Researcher: The target is cold shock protein CspA from Alphaproteobacteria: MPDQVVGESSGTVKFFNAQKGFGFIVQDGGGEDVFVHISQVERAGLKGLAEGQKLRFSLVDRGGKVSASDIQIEGDLIEVPVGGGSSRDDRGGPPRRELTGEKASGTVKFFNGTKGFGFIQRDDGQPDAFVHISAVERAGMRGLEEGDKLEFELEVDQRGKTAAVNLVAR

The starting minibinder is: SSSDSEFDWDSVSPEQKSEIIDKIQELYAEYKEILKELGGKISKEHEKAVYEALQEEIDEYLDSVQS

Computed backbone of the complex, before any changes:
């Protein structure tokens, strides 16, 4: 089926990766988030899109999925940092990670081994702890399943993000 | 070379471009389903971490296509 314009929409940029040349838009009225290719951004006279930028655009159906065309800025233009500043610049050096000294226990609420992350519901009622598969592998585990009981420590990086590390199965 | 390289869309055929875009949209949808399952029960920082994981997986996929 060739690509077809199926309507008009508006939305807000969730993210745009100028180095890889794509992004996604959350539609104002709900519905499927909308793919945007850098060629459409360039046709609008822009080098990229900032998170939070409001847009109007045409919806194009690509084999049952939607993408944006004929993009127009709605309202104020949010400037994209010069020099290609992205989350990659924030990763130019290794992030500093520090154990908080806090020990906790909990039950795995969710784990996706293919995507490599999950969440642990804490026994103390604090917000769920994020866990990355690297911590699971470092603990000698093949993966986690919903319901698994764990003890762990908390690590925080310089941006305040916390994660469960030093996992021990119970 | 570095995993921060640009992706060259002109180096792929129209058929490959379509396949790449389809895969990106598939990965995006998978992560959106994970966020939906979690509902509003995660912090904004944890939601950001899920989106960062998505972007890392897309970057790895694009690097594998370009290498």
């Amino acid at each position: 089926m060739p690509d077809q314009v199926v309507g008009e929409s508006s939305g807000t940029v969730k993210f745009f990766n100028a180095q890889k040349g794509f992004g996604f838009i959350v539609q104002d009225g709900g519905g499927e988030d909308v793919f945007v290719h850098i060629s459409q951004v360039e046709r609008a006279g822009l080098k990229g899109l900032a998170e939070g930028q409001k847009l109007r655009f045409s919806l194009v159906d690509r084999g049952g999925k939607v993408s944006a065309s004929d993009i127009q800025i709605e309202g104020d233009l949010i400037e994209v940092p010069v020099g290609g500043g992205s989350s990659r610049d924030d990763r130019g050096g290794p992030p500093r990670r520090e154990l908080t000294g806090e020990k906790a226990s909990g039950t795995v609420k969710f784990f996706n081994g293919t995507k490599g992350f999950g969440f642990i519901q804490r026994d103390d009622g604090q917000p769920d702890a994020f866990v990355h598969i690297s911590a699971v592998e470092r603990a000698g585990m093949r993966g986690l399943e919903e319901g698994d009981k764990l003890e762990f420590e908390l690590e925080v990086d310089q941006r305040g993000k916390t994660a469960a590390v030093n996992l021990v199965a119970r | 070379s570095s995993s921060d390289s640009e992706f060259d869309w002109d180096s792929v055929s129209p058929e490959q471009k379509s396949e790449i875009i389809d895969k990106i949209q598939e990965l995006y949808a998978e992560y959106k389903e994970i966020l939906k399952e979690l509902g509003g029960k995660i912090s904004k920082e944890h939601e950001k971490a899920v989106y960062e994981a998505l972007q890392e997986e897309i970057d790895e996929y694009l690097d594998s296509v370009q290498s």

Modeller: Every structure and outcome here is a computer prediction, not a laboratory measurement.

Researcher: What does p.Leu38Ala + p.Glu57Gln do?

Modeller: Predicted binding is greatly reduced, so neither mutation is kept. Leu38, in helix 1, rests on target Phe110 and Phe119, while Glu57, in helix 2, forms a salt bridge with target Lys115. Alanine offers less hydrophobic surface and glutamine has no charge, but the variant has no reliable pose, and either could be responsible.

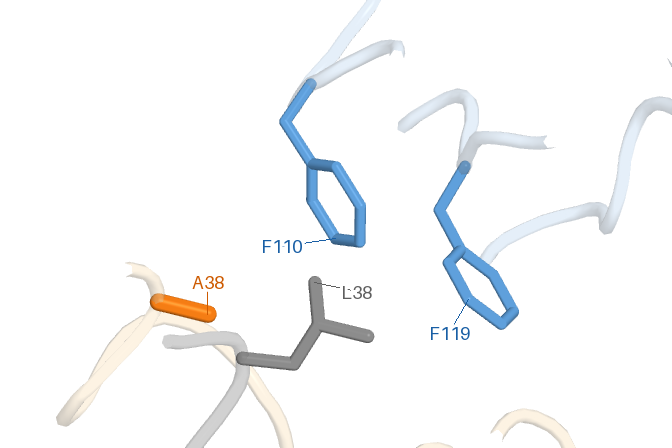
Close-up of p.Leu38Ala with target Phe110 and Phe119, showing the old side chain in gray, the new in orange and target residues in blue. Only one of the repeated predictions is pictured each time, with dashes for its possible hydrogen bonds; the discussion ignores those that don't recur across predictions.

Researcher: And p.Tyr28Phe + p.Glu56Phe?

Modeller: This step reduces predicted binding. Tyr28, in helix 1, lies against target Phe15 and Phe24 and hydrogen-bonds to target Asp33, which phenylalanine's side chain cannot do. Glu56, in helix 2, has no lasting target contact. The new pose is uncertain, and the two effects cannot be separated.

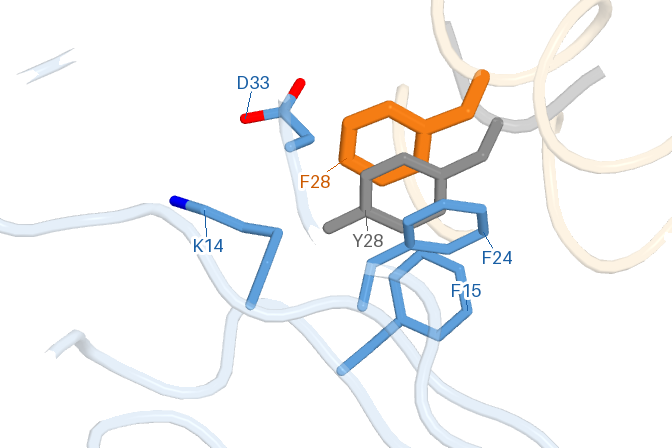
The p.Tyr28Phe site with target Phe15, Phe24 and Asp33.

Researcher: How about p.Ala49Phe + p.Glu52Tyr, both in helix 2?

Modeller: Predicted binding is sharply reduced. Ala49 sits against target Phe130, and Glu52 pairs with target Arg159 and Lys161. Crowding from the larger ring or loss of the charge might explain it, but there is no dependable pose to check.

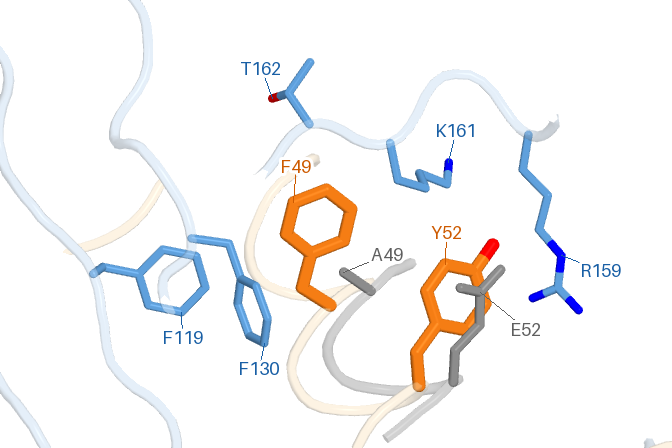
The p.Ala49Phe + p.Glu52Tyr sites with target Phe130, Arg159 and Lys161.

Researcher: What happens with p.Glu30Arg + p.Glu56Phe?

Modeller: Predicted binding is heavily reduced, and the binder cannot be placed reliably. Glu30, in helix 1, forms a salt bridge with target Lys115, which arginine would be expected to repel. Phe56 also appears in an earlier loss, though, and may contribute.

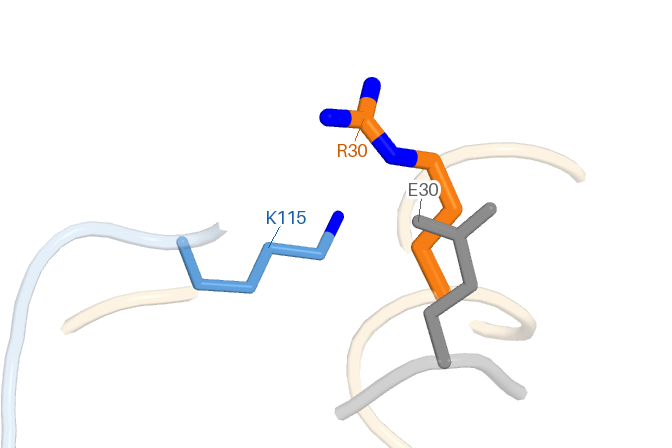
The p.Glu30Arg site with target Lys115.

Researcher: What about p.Tyr51Trp?

Modeller: It reduces predicted binding. Tyr51, in helix 2, fits against target Lys14 and Phe15. The bulkier tryptophan may not suit that space, though its placement is too uncertain to tell.

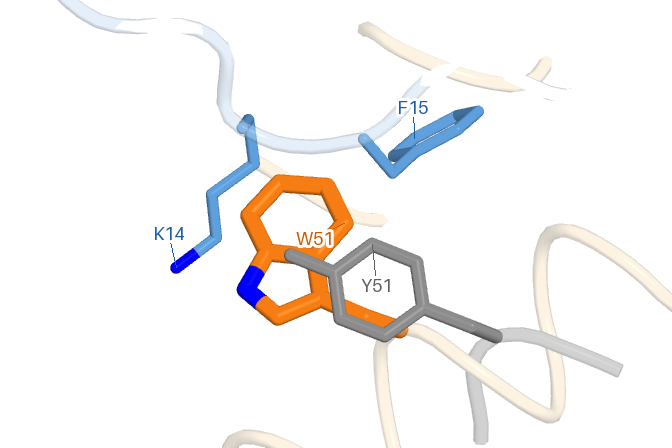
The p.Tyr51Trp site with target Lys14 and Phe15.

Researcher: And p.Tyr31Phe + p.Glu56Leu?

Modeller: Predicted binding is reduced, with no trustworthy pose. Tyr31, in helix 1, touches target Lys115 and Phe117, and phenylalanine removes only its hydroxyl. Every hydrophobic replacement of Glu56 so far accompanies a loss, but always with another mutation, so the cause stays open.

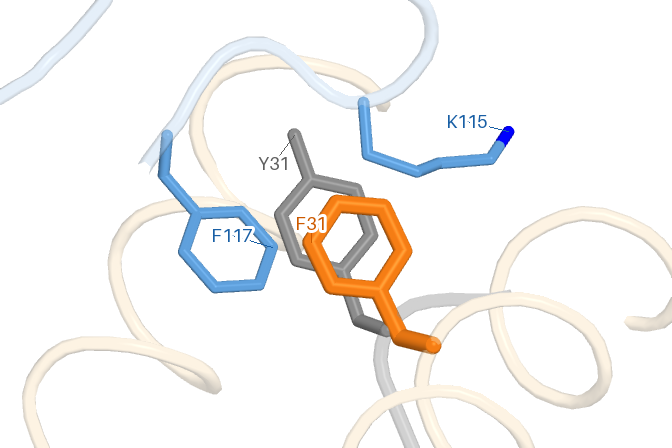
The p.Tyr31Phe site with target Lys115 and Phe117.

Researcher: What does p.Asp59Ser do in helix 2?

Modeller: It improves predicted binding and enters the working design. Asp59 leans on target Lys20, whereas serine only grazes that lysine and target Asn17. Elsewhere, binder Ser5 gains a hydrogen bond to Lys20 and binder Ala53 meets target Phe117, while binder Glu30 and Ile34 lose some packing. The smaller side chain may let the binder settle differently, but the contacts give no clear explanation.

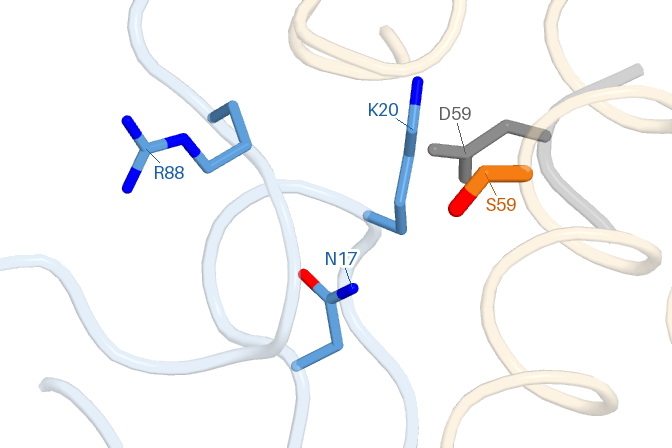
The p.Asp59Ser site with target Asn17, Lys20 and Arg88.

Researcher: How does p.Leu54Asp fare on that background?

Modeller: Predicted binding is greatly reduced, and no reliable pose emerges. Leu54, in helix 2, covers target Phe15. Burying a carboxylate against an aromatic ring is costly, so this position probably needs a nonpolar side chain.

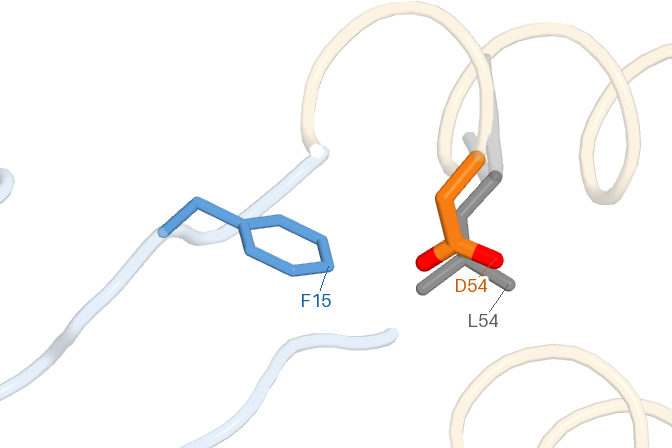
The p.Leu54Asp site with target Phe15.

Researcher: And p.Asp4Tyr, in the N-terminal loop?

Modeller: Predicted binding is essentially unchanged, so Asp4 stays. Its backbone hydrogen bond to target Gln19 gives way to tyrosine contact with target Pro95, and binder Glu30 regains packing against target Lys115. The exchange appears to be even.

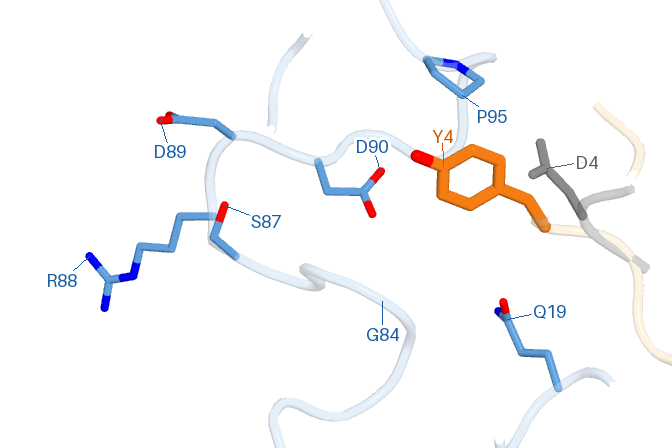
The p.Asp4Tyr site with target Gln19, Arg88 and Pro95.

Researcher: What about p.Ala53Arg?

Modeller: Predicted binding is improved, and the mutation joins Ser59 in the working design. Alanine at this helix 2 position touches only target Phe117. Arginine keeps that contact, reaches target Phe130 and hydrogen-bonds to the backbone of target Lys115, while binder Glu30 packs against that lysine again. The gain plausibly comes from a long side chain that can lie along aromatic rings and donate a hydrogen bond at its tip.

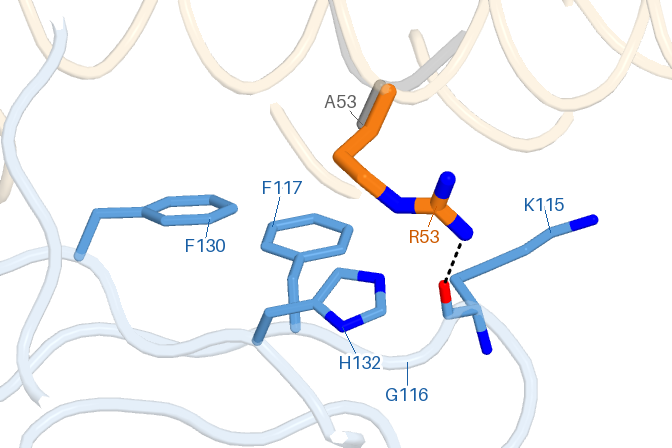
The p.Ala53Arg site with target Lys115, Phe117 and Phe130.

Researcher: And p.Glu6Ala?

Modeller: It leaves predicted binding about the same and is not adopted. Both residues touch target Gln19 from the N-terminal loop, suggesting that the carboxylate adds little.

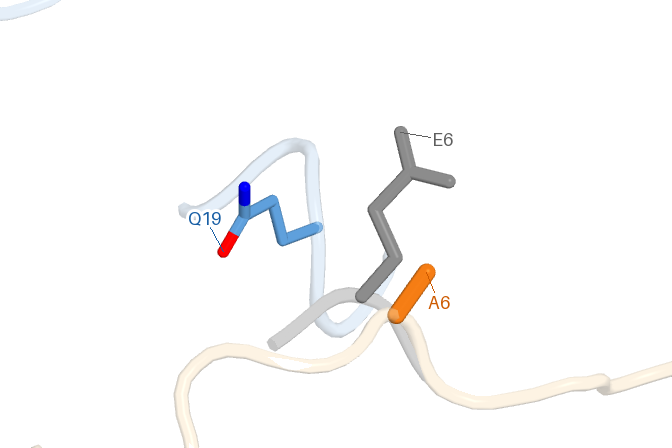
The p.Glu6Ala site with target Gln19.

Researcher: What comes of p.Leu27Phe + p.Glu45Lys?

Modeller: Predicted binding is strongly reduced. Position 27, in helix 1, only brushes target Lys115 before and after. Glu45, in helix 2, has no persistent contact, and lysine there just grazes target Thr162. These contacts do not explain the loss or single out either mutation.

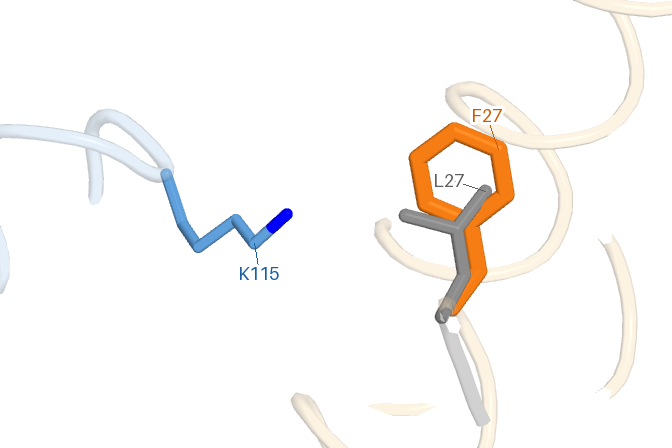
The p.Leu27Phe site with target Lys115.

Researcher: How about p.His46Arg, in helix 2?

Modeller: That greatly reduces predicted binding. His46 touches target Phe119, Pro127 and Asp128 and hydrogen-bonds to the Asp128 backbone. Arginine forms a salt bridge with Asp128 but loses that hydrogen bond and the proline contact. Binder Lys41 also loses its backbone hydrogen bond to target Lys109. A positive charge near Lys109 may cost more than the new salt bridge returns.

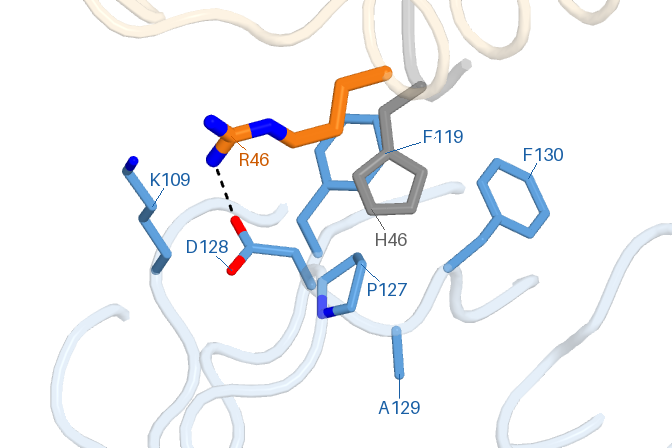
The p.His46Arg site with target Lys109, Phe119, Pro127 and Asp128.

Researcher: And p.Glu47Lys next door?

Modeller: Predicted binding is reduced. Glu47 lightly touches target Lys14, whereas lysine holds no regular contact. Repulsion between the lysines is a reasonable guess.

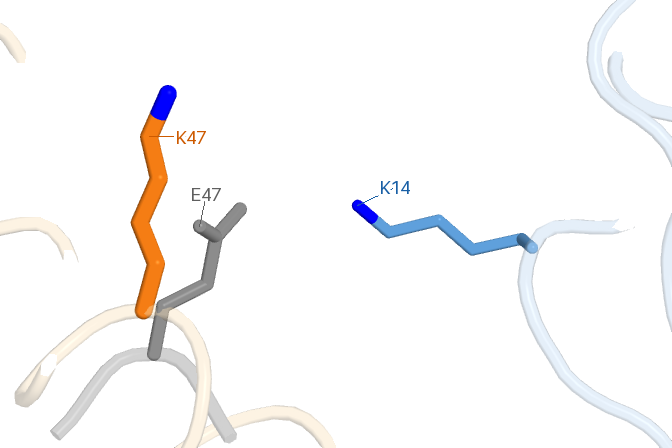
The p.Glu47Lys site with target Lys14.

Researcher: What does p.Gln25Met + p.His46Glu give?

Modeller: Improved predicted binding, so both enter the working design. In helix 1, Met25 keeps glutamine's contacts with target Phe24, Phe35 and Lys65 but gives up a hydrogen bond to the backbone of target Val66. Its nonpolar chain may suit those rings better. Glu46 loses histidine's hydrogen bond and proline contact, stays against target Phe119 and forms a salt bridge with target Lys109, despite the like charge of target Asp128 nearby. Binder Glu47 now pairs with target Lys14, and binder Ala49 gains contact with Phe119 as binder Ile42 loses it. Neither mutation can take the credit alone.

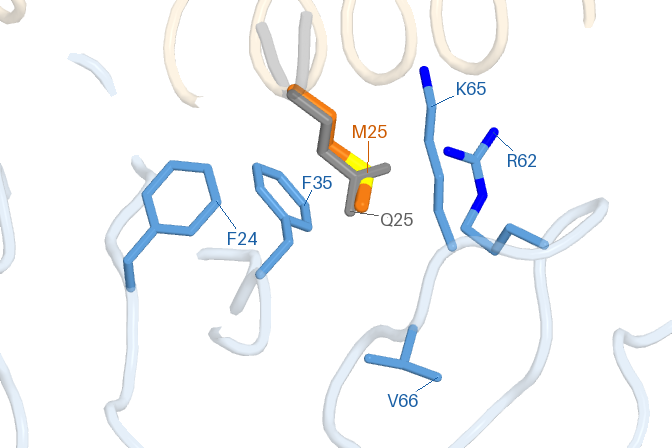
The p.Gln25Met site with target Phe24, Phe35, Lys65 and Val66.

Researcher: And p.Asp4Pro?

Modeller: Predicted binding is effectively unchanged, and Asp4 remains. The backbone hydrogen bond to target Gln19 disappears, as does binder Arg53's contact with target Phe130. As with tyrosine here, that hydrogen bond seems dispensable.

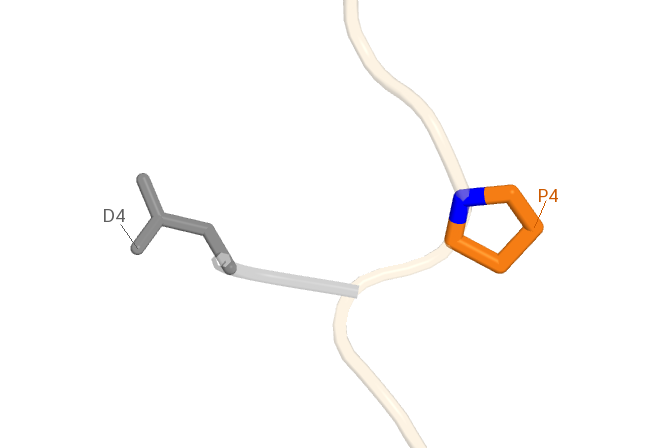
The p.Asp4Pro site, with the old binder laid onto the new pose and no target residue close enough to draw.

Researcher: What about p.Gln55Lys, in helix 2?

Modeller: This mutation reduces predicted binding. Lysine still touches target Phe15, as glutamine does, but binder Tyr51 loses contact with that ring, and binder Glu47 and Glu52 lose their salt bridges to target Lys14 and Lys161. The added charge may unsettle the helix along this lysine-bearing surface.

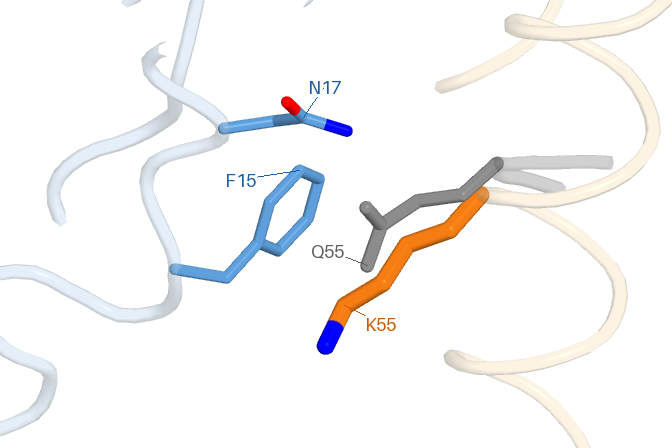
The p.Gln55Lys site with target Phe15 and Asn17.

Researcher: And p.Leu38Ala by itself?

Modeller: Predicted binding is roughly unchanged, so Leu38 stays. Alanine still touches target Phe110. Binder Ile34 and Glu37 gain contacts with target Asn112, while binder Glu47 loses its salt bridge. This casts suspicion on p.Glu57Gln in the first step, although the working design has changed since then.

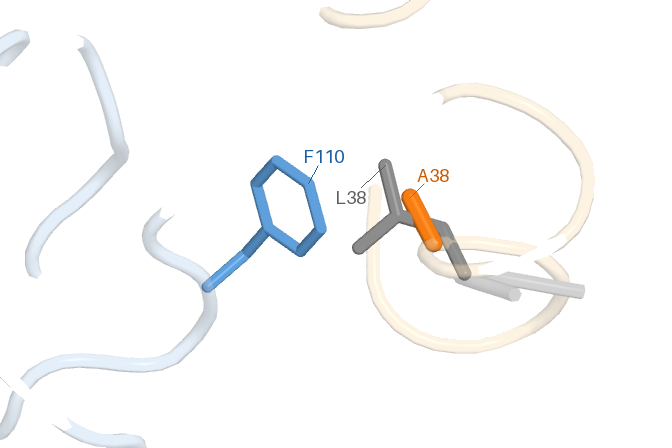
The p.Leu38Ala site with target Phe110.

Researcher: What does p.Ser2Trp do?

Modeller: Predicted binding stays much the same, and it is not kept. Ser2 skims target Lys20, while tryptophan finds no stable partner, and binder Arg53 loses contact with target Phe130. A large ring at this end seems to add nothing.

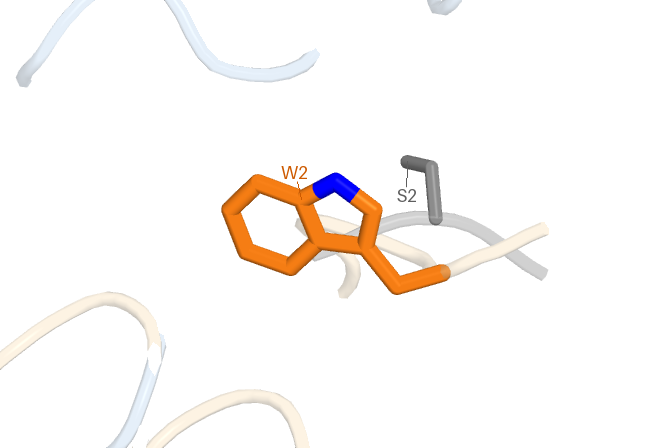
The p.Ser2Trp site, with no target residue close enough to draw.

Researcher: Which design comes out best overall?

Modeller: The one carrying p.Gln25Met + p.His46Glu + p.Ala53Arg + p.Asp59Ser. Its predicted binding is greatly improved over the start, and its interface is modelled with confidence.

Its sequence is: SSSDSEFDWDSVSPEQKSEIIDKIMELYAEYKEILKELGGKISKEEEKAVYERLQEEISEYLDSVQS

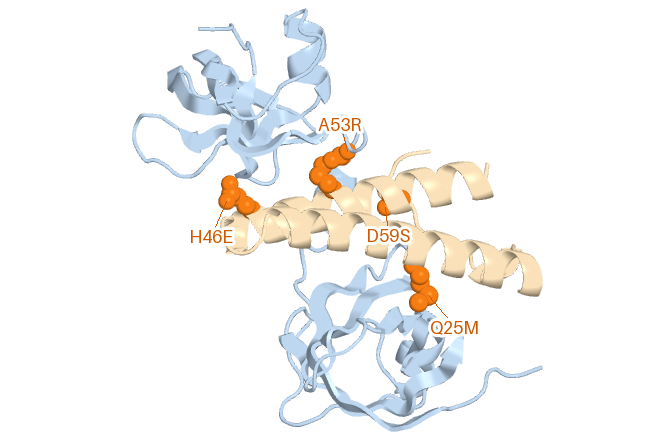
The whole final complex, with the target pale blue, the binder pale orange and side chains that differ from the start as orange spheres.

Researcher: So what does this target want from a binder?

Modeller: The predictions favor nonpolar cover for two aromatic patches. Binder Ile21, Ile24, Met25, Tyr28, Tyr51, Leu54 and Ile58 cover target Phe15, Phe22, Phe24 and Phe35. Binder Ile34, Leu38, Ala49 and Val50 cover target Phe110, Phe117 and Phe119. Several of these roles rest on modelled contacts alone, and position 38 tolerates alanine in the best design.

Around those patches, the predictions favor acids facing target lysines: binder Glu30 and Glu57 at Lys115, Glu46 at Lys109, Glu47 at Lys14 and Glu52 at Lys161. They also favor arginine at binder position 53, where it reaches both rings and backbone, and serine over aspartate at 59.

They disfavor aspartate at 54, tryptophan at 51 and positive charge at 46, 47 or 55. Removing the hydroxyl of Tyr28 or Tyr31, enlarging Ala49 or making position 56 hydrophobic deserves caution, though the evidence comes only from paired mutations. The substitutions at binder positions 2, 4 and 6 make little predicted difference.